Editing a nanobody against a VOC family protein

The target is a VOC family protein from Actinomycetes: MRVIRVMADLRVADVEAAKSFYTDYLGLSTEEFNMGWVARYTSPDSRANVQLVTRDATAPEDPVISVHVDDVEGAYEDAQKLGYEIVHPLT

The starting nanobody, numbered sequentially along its chain, is: EVQLVESGGGLVQPGGSLRLSCTTSTSLSSIDVLGWYRQAPGKQRELVASIIGSGFTNYADSMKGRFTISRDNARNTVFLEMNNLTTEDTAVYYCNAIISEDGERGVDYWGQGTQVTVSS

The two are predicted to dock like this:
């Protein structure tokens, strides 16, 4: 398994109201996507990024990370071998 | 070029259920946002449900509790399970994928749509 990307998930009340801190002050000026309830802002010069997610039943209460890997099945098997808790099984 | 193919539409009576499928030509793990949209005659296309790569989901308010988005990574398939259908759910349903490279704006990909008709 190789980790390709790490994304910080930050809960916000409203993406449009919150985004200028990340885009303007922090320079994460590339909006990779914006669905209204979720948006990803990324540095044009680096892999630094955040995902802003609005409050709803599926959004986390605390900050989390999302990790993009090249082999999700291998990562799942390794987590089982190492005894990590699996919250949602890979199907 | 990523291709999306919807299936599972059809005619159903009010109160009935359908499950729509969308098969992608690429691994679901490489897709940043998957969504279901619908467009009724004379109306604008509207978001029904979406799921991002990390598994967070969102539903339009009128669909909450009736519709469920899910995915099967092994089959490169995203689903929309629709329950308690009414005539107002009659529309063409489209699968959407957004794929982005680091530091670049994402690219939208769309399926051809599948017709859902709710009629007694």
């Amino acid at each position: 398994m190789r980790v390709i990307r790490v994304m910080a998930d930050l809960r916000v009340a409203d993406v449009e109201a919150a985004k200028s801190f990340y885009t303007d002050y922090l320079g994460l000026s590339t909006e990779e996507f914006n669905m209204g309830w979720v948006a990803r802002y990324t540095s044009p010069d680096s892999r630094a990024n955040v995902q802003l997610v609005t409050r709803d039943a599926t959004a986390p209460e605390d900050p989390v990370i999302s990790v993009h890997v090249d082999d999700v099945e291998g990562a799942y098997e390794d987590a089982q071998k190492l005894g990590y808790e699996i919250v949602h099984p890979l199907t | 070029e990523v291709q999306l193919v919807e299936s599972g539409g059809g005619l159903v009576q009010p109160g009935g259920s359908l499950r729509l499928s969308c098969t992608t030509s690429t691994s679901l793990s490489s897709i940043d946002v998957l969504g279901w949209y619908r467009q009724a005659p004379g109306k604008q296309r509207e978001l029904v449900a979406s799921i991002i790569g990390s598994g967070f989901t969102n539903y339009a308010d009128s669909m909450k509790g009736r519709f469920t988005i899910s995915r099967d990574n092994a089959r490169n398939t995203v689903f929309l399970e629709m329950n308690n259908l009414t005539t107002e759910d009659t529309a063409v349903y489209y699968c959407n994928a957004i794929i982005s490279e680091d530091g670049e704006r994402g690219v939208d990909y769309w399926g051809q749509g599948t017709q859902v008709t709710v009629s007694s």

All structures and outcomes described here are computed predictions; none has been measured.

Trial 1 makes E101L and E104Y in CDR3. Engineered into the starting design, they are predicted to preserve binding. Old and new side chains alike only graze the target, position 101 at E32 and position 104 at T30 and E32, so the added hydrophobic surface probably has little to cover. The starting design remains the baseline, the best design so far.

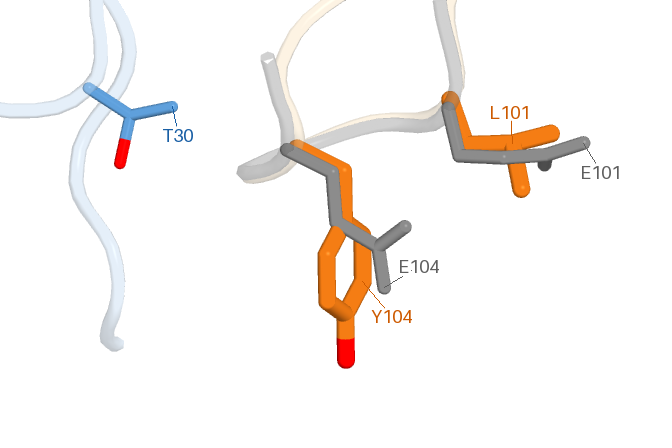
E101L and E104Y are shown near target T30, with old side chains gray, new ones orange and target residues blue. In every panel, a dashed line is a polar contact in that particular model; the text counts only contacts that most of the models share.

Trial 2 pairs G53Y in CDR2 with D102E in CDR3, and modeling suggests that the binder gains affinity. Where glycine had no stable contact, Y53 lies against target H68 and hydrogen-bonds to the backbone of V69. The longer E102 still meets target R5 and R47, losing the salt bridge to R5 but escaping the nearby negative charge of target E32. Either change could explain the gain, and both enter the baseline.

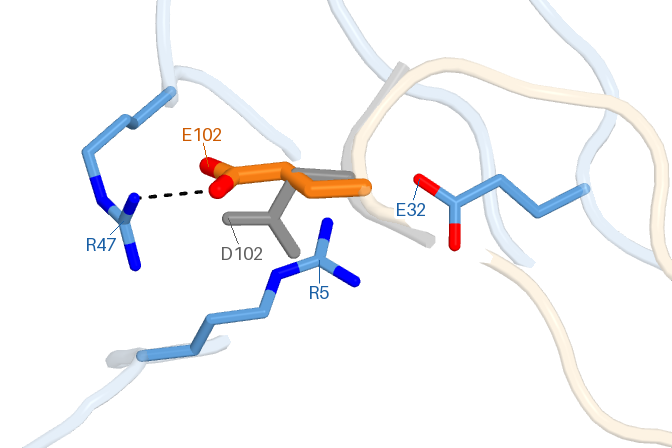
D102E is shown with target R5, E32 and R47.

In trial 3, incorporating S50Y and E104H is expected to reduce affinity sharply. No reliable bound structure emerges, so there are no new contacts to read. In the baseline, the small S50 of CDR2 hydrogen-bonds to target W37, and a tyrosine may simply not fit there. Neither edit is kept.

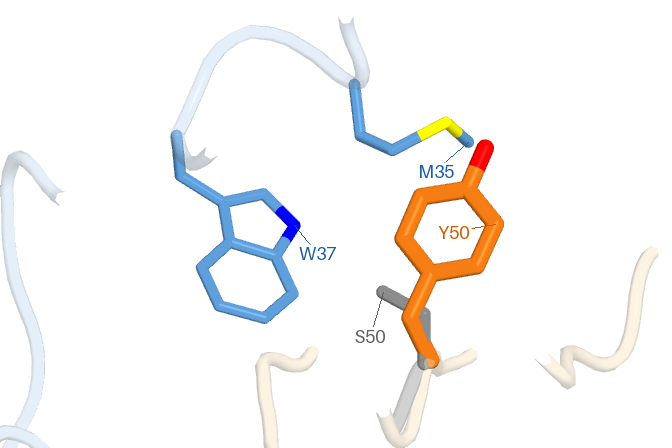
S50Y is shown with target M35 and W37.

Under Y53R and E102D in trial 4, the interface is predicted to become weaker. R53 gives up the contacts with target H68 and V69 and brings a positive charge near target R40. D102 regains its salt bridge to target R5 but again sits close to E32. Repulsion at either site may contribute, and the baseline stands.

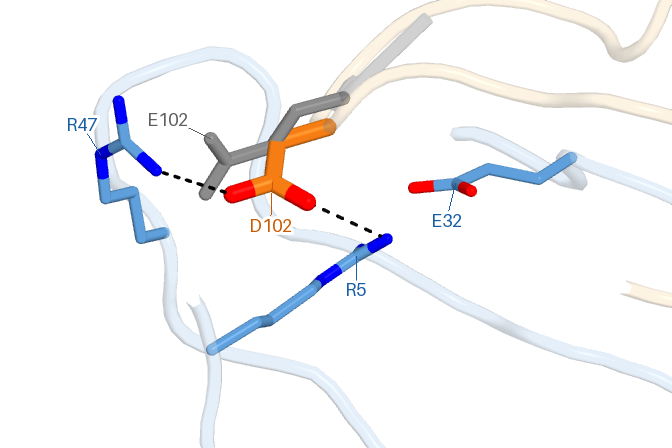
E102D is shown with target R5, E32 and R47.

Trial 5 combines S29G in CDR1 with E104A, and the computed effect on binding is neutral. Position 29 loses its backbone hydrogen bond to target H68, while A104 skims target T30 and E32 as glutamate did. Neither that bond nor the glutamate appears essential. The baseline is unchanged.

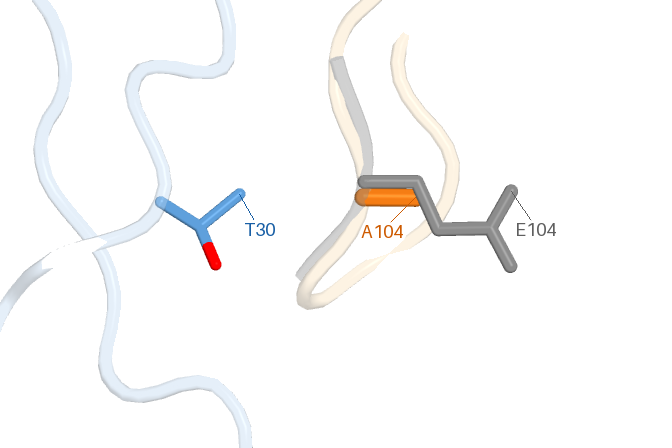
E104A is shown near target T30.

Trial 6 builds S54I and T57I into CDR2, where they are predicted to loosen binding. The original hydroxyl groups let S54 hydrogen-bond to target S66 and T57 to target T58. The isoleucines merely rest against those residues, and the backbone pairing of position 57 moves from target T58 to A57. This polar edge seems to prefer hydrogen-bonding partners, and the edits are dropped.

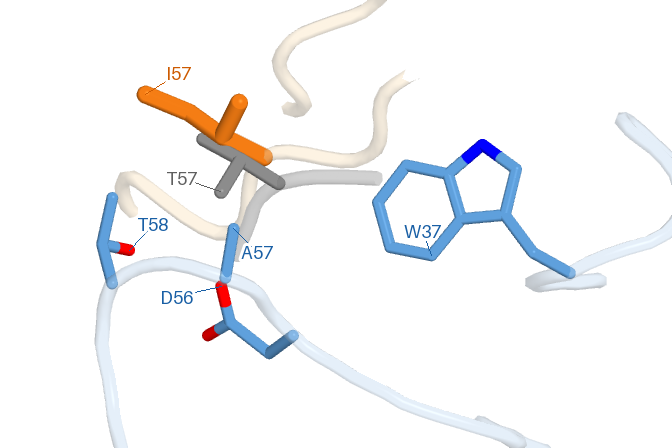
T57I is shown with target W37, D56, A57 and T58.

Upon F56S and E104K in trial 7, modeling suggests that the binder loses affinity. The F56 ring in CDR2 nestles among target D9, W37, V53, A59 and P60, of which serine reaches only W37. Other binder contacts with target H68 and S66 also disappear. Since position 104 stays peripheral, the missing ring is the likelier cause. The baseline stands.

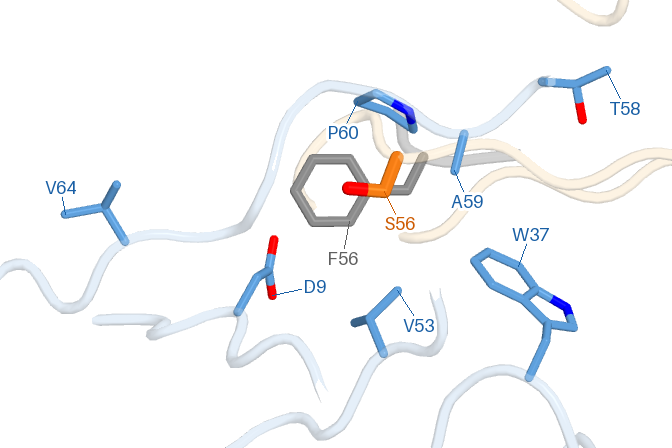
F56S is shown with target residues including D9, W37, V53 and P60.

In trial 8, incorporating S29T and Y53L is expected to reduce affinity. T29 loses the backbone hydrogen bond to target H68, and L53 still touches H68 but cannot hydrogen-bond to target V69. Binder T57 also loses a hydrogen bond to target T58. Trial 5 tolerated the same loss at position 29, which points toward Y53L. Both edits are discarded.

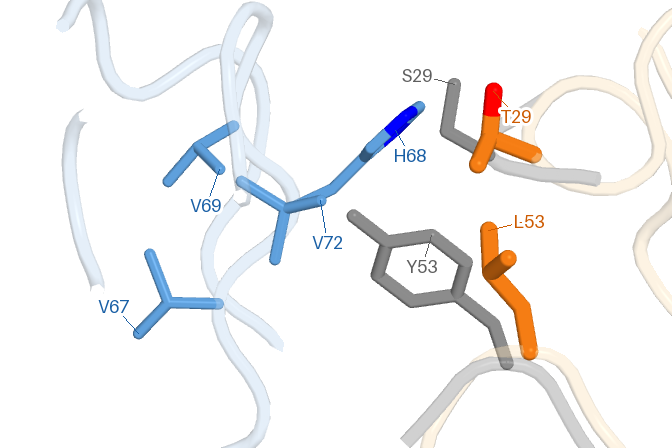
S29T and Y53L are shown with target V67, H68, V69 and V72.

Under V33I and F56S in trial 9, the modeled interface becomes weaker. I33 in CDR1 covers target F33 and M35 just as valine did, while S56 again retains only target W37. As in trial 7, binder S54 loses its hydrogen bond to target S66, suggesting that the ring also steadies its own loop. Neither edit is kept.

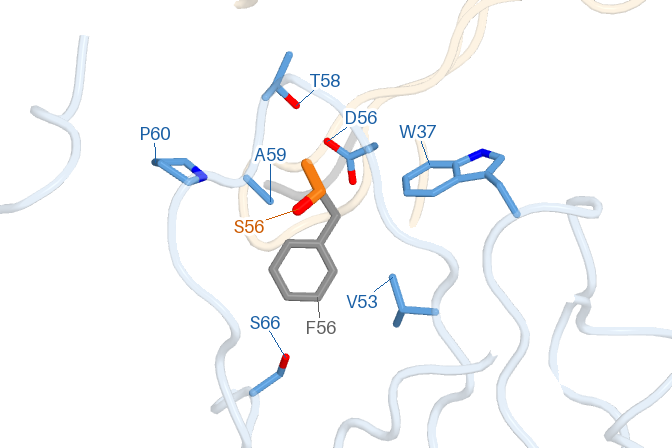
F56S is shown with target residues including W37, V53, P60 and S66.

Trial 10 combines Y53F with G106A in CDR3, and the computed effect is unfavorable for binding. Lacking the hydroxyl, F53 loses the bond to target V69 and settles against M7, S66, V67 and H68. A106 keeps its backbone pairing with target E32 and reaches F33, but binder T57 loses its backbone pairing with target T58. The added packing apparently does not repay the lost bonds, though the edits cannot be separated. The baseline stands.

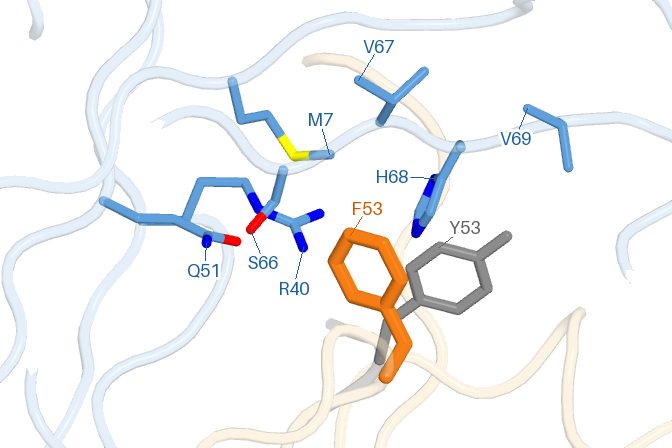
Y53F is shown with target residues including M7, S66, H68 and V69.

Trial 11 introduces S100D and R105S into CDR3, where they are predicted to loosen binding greatly. The complex cannot be modeled with confidence. In the baseline, S100 hydrogen-bonds to target E32, and R105 lies at the fringe of target T30, E31 and E32. Adding a negative charge and removing a positive one beside this acidic stretch plausibly causes repulsion. The edits are dropped.

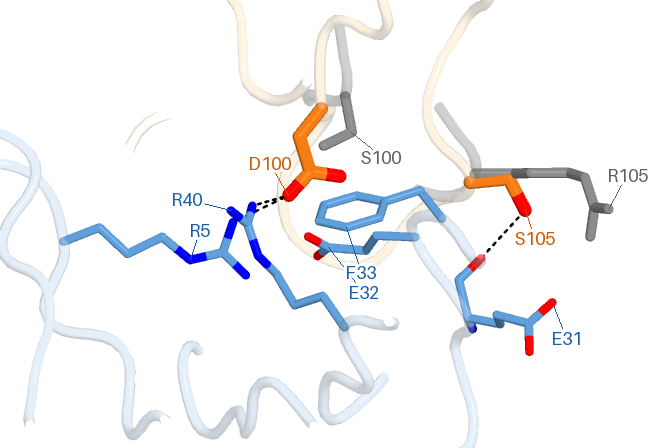
S100D and R105S are shown with target R5, E31, E32, F33 and R40.

Upon G55L and N58M in trial 12, modeling suggests that the binder loses affinity. In CDR2, L55 gains contact with target S66, while M58 stays against target W37 but forfeits the hydrogen bonds to target D56. Binder S50 and S54 lose their hydrogen bonds too, so the larger hydrophobic residues may be displacing the loop. The baseline is unchanged.

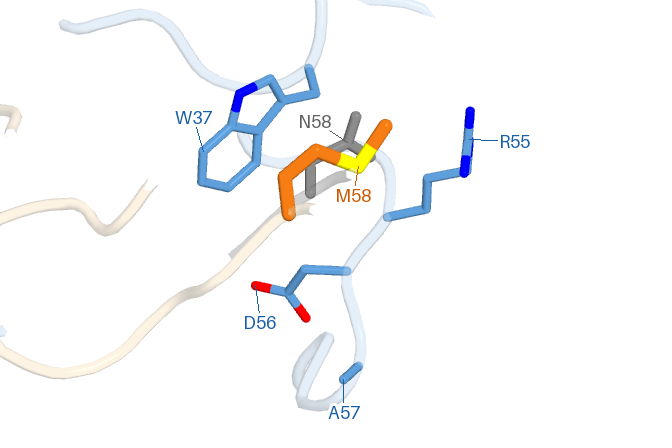
N58M is shown with target W37, R55, D56 and A57.

In trial 13, incorporating Y53E and F56D is expected to reduce affinity. Neither acid holds a stable contact where the rings once sat, and the binder shifts on the target. A carboxylate is costly to bury and probably ill suited to the largely nonpolar site of binder F56, which also includes the acidic target D9. Neither edit is kept.

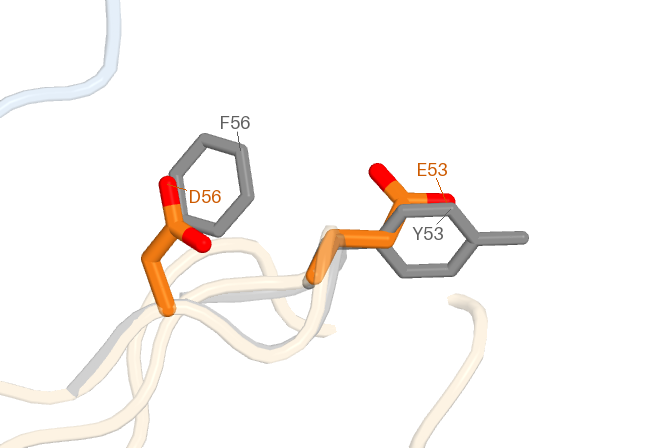
Y53E and F56D are shown with the old binder laid onto the new pose and no target residue close enough to draw.

Under F56W and N58Y in trial 14, the interface is predicted to become stronger. The larger W56 keeps target D9, V53, A59 and P60 and exchanges W37 for V64. Y58 lies against target W37 and D56, replacing the asparagine's hydrogen bonds with a broad aromatic face. Target M35 now meets binder Y37 and I98 instead of L47. Fuller aromatic packing may outweigh the lost hydrogen bonds, including that of binder S54. Both edits join the baseline.

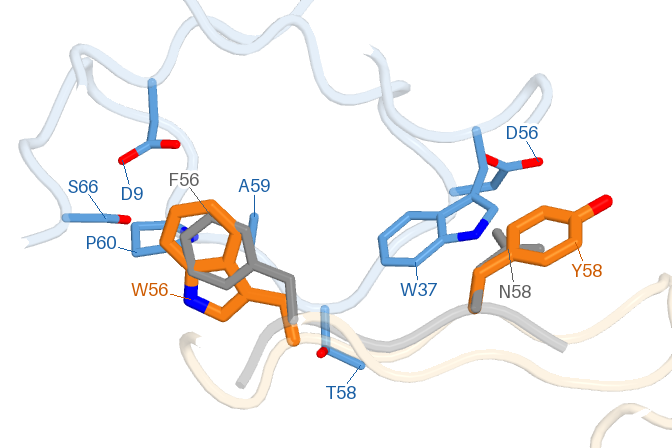
F56W and N58Y are shown with target residues including D9, W37, D56 and P60.

Trial 15 combines S50M and G106H, with a computed effect unfavorable for binding. M50 touches target M35 and W37 but loses the hydrogen bond to W37, and binder Y37 parts from M35. H106 keeps the backbone pairing with target E32, adding another hydrogen bond there and contact with F33. Crowding at position 50 would fit trial 3, but a cost of replacing G106 would fit trial 10. The baseline stands.

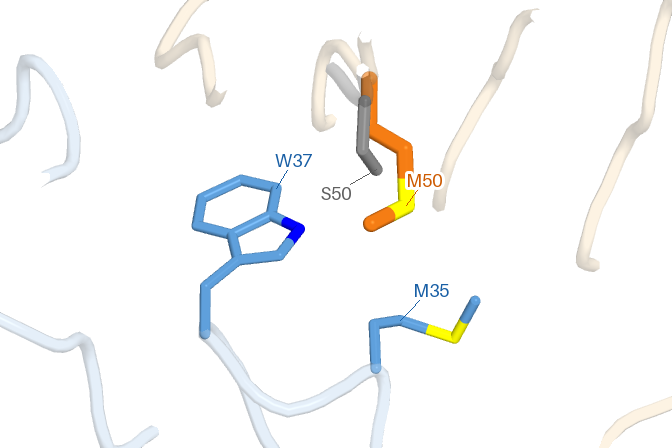
S50M is shown with target M35 and W37.

Trial 16 builds S29W and S100A into the baseline, where they are predicted to tighten binding. S29 by now only brushes target H68, whereas W29 reaches the hydrophobic target residues V72 and L90. A100 gives up the hydrogen bond to target E32 and makes only glancing contacts. The new tryptophan packing is the likelier source of the gain, although neither edit is tested alone. Both are kept.

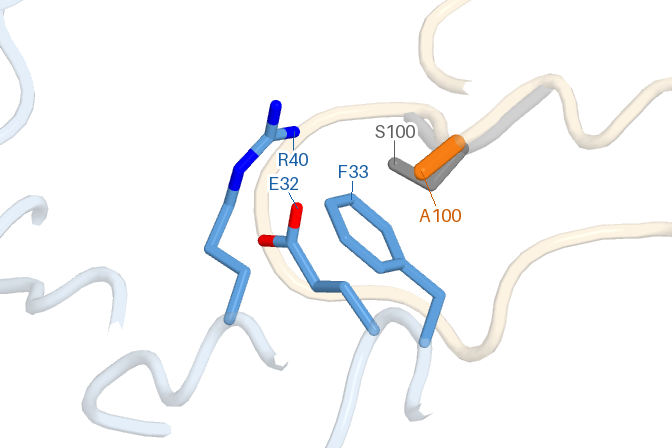
S100A is shown with target E32, F33 and R40.

The best design overall carries S29W, G53Y, F56W, N58Y, S100A and D102E. It is predicted to bind far better than the start, with moderate confidence in the modeled interface.

Its sequence is: EVQLVESGGGLVQPGGSLRLSCTTSTSLWSIDVLGWYRQAPGKQRELVASIIYSGWTYYADSMKGRFTISRDNARNTVFLEMNNLTTEDTAVYYCNAIIAEEGERGVDYWGQGTQVTVSS

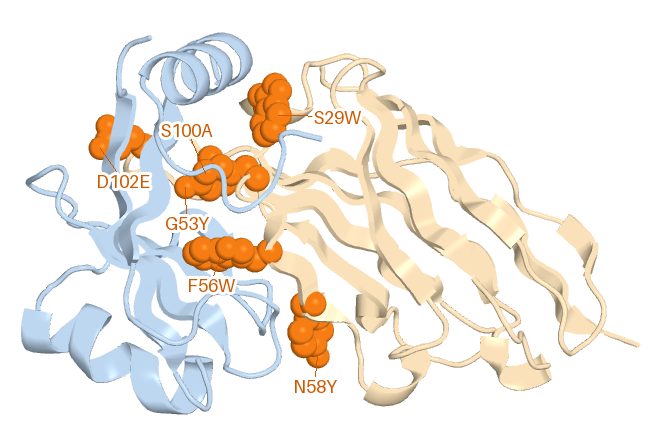
The final complex is shown with the target pale blue, the binder pale orange and side chains that differ from the start as orange spheres.

Against this target, the predictions favor an interface centered on aromatic residues in CDR2: tryptophan at 56 among target V53, P60 and V64, tyrosine at 58 against target W37, and tyrosine at 53 against target H68. In CDR1, tryptophan at 29 extends it to target V72 and L90. Binder V33, I52 and I98 provide hydrophobic cover around target F33, and the binder's acidic D32 and E102 pair with the target's arginines.

The predictions also favor small binder residues beside these anchors: serine at 50, threonine at 57, glycine at 106 and an uncharged residue at 100. Positions 101 and 104 appear tolerant. Because the edits come in pairs, each preference is an inference, but the modeled results argue against removing the ring at 56, replacing the tyrosine at 53, adding bulk at 50, or placing like charges beside target E32 and R40.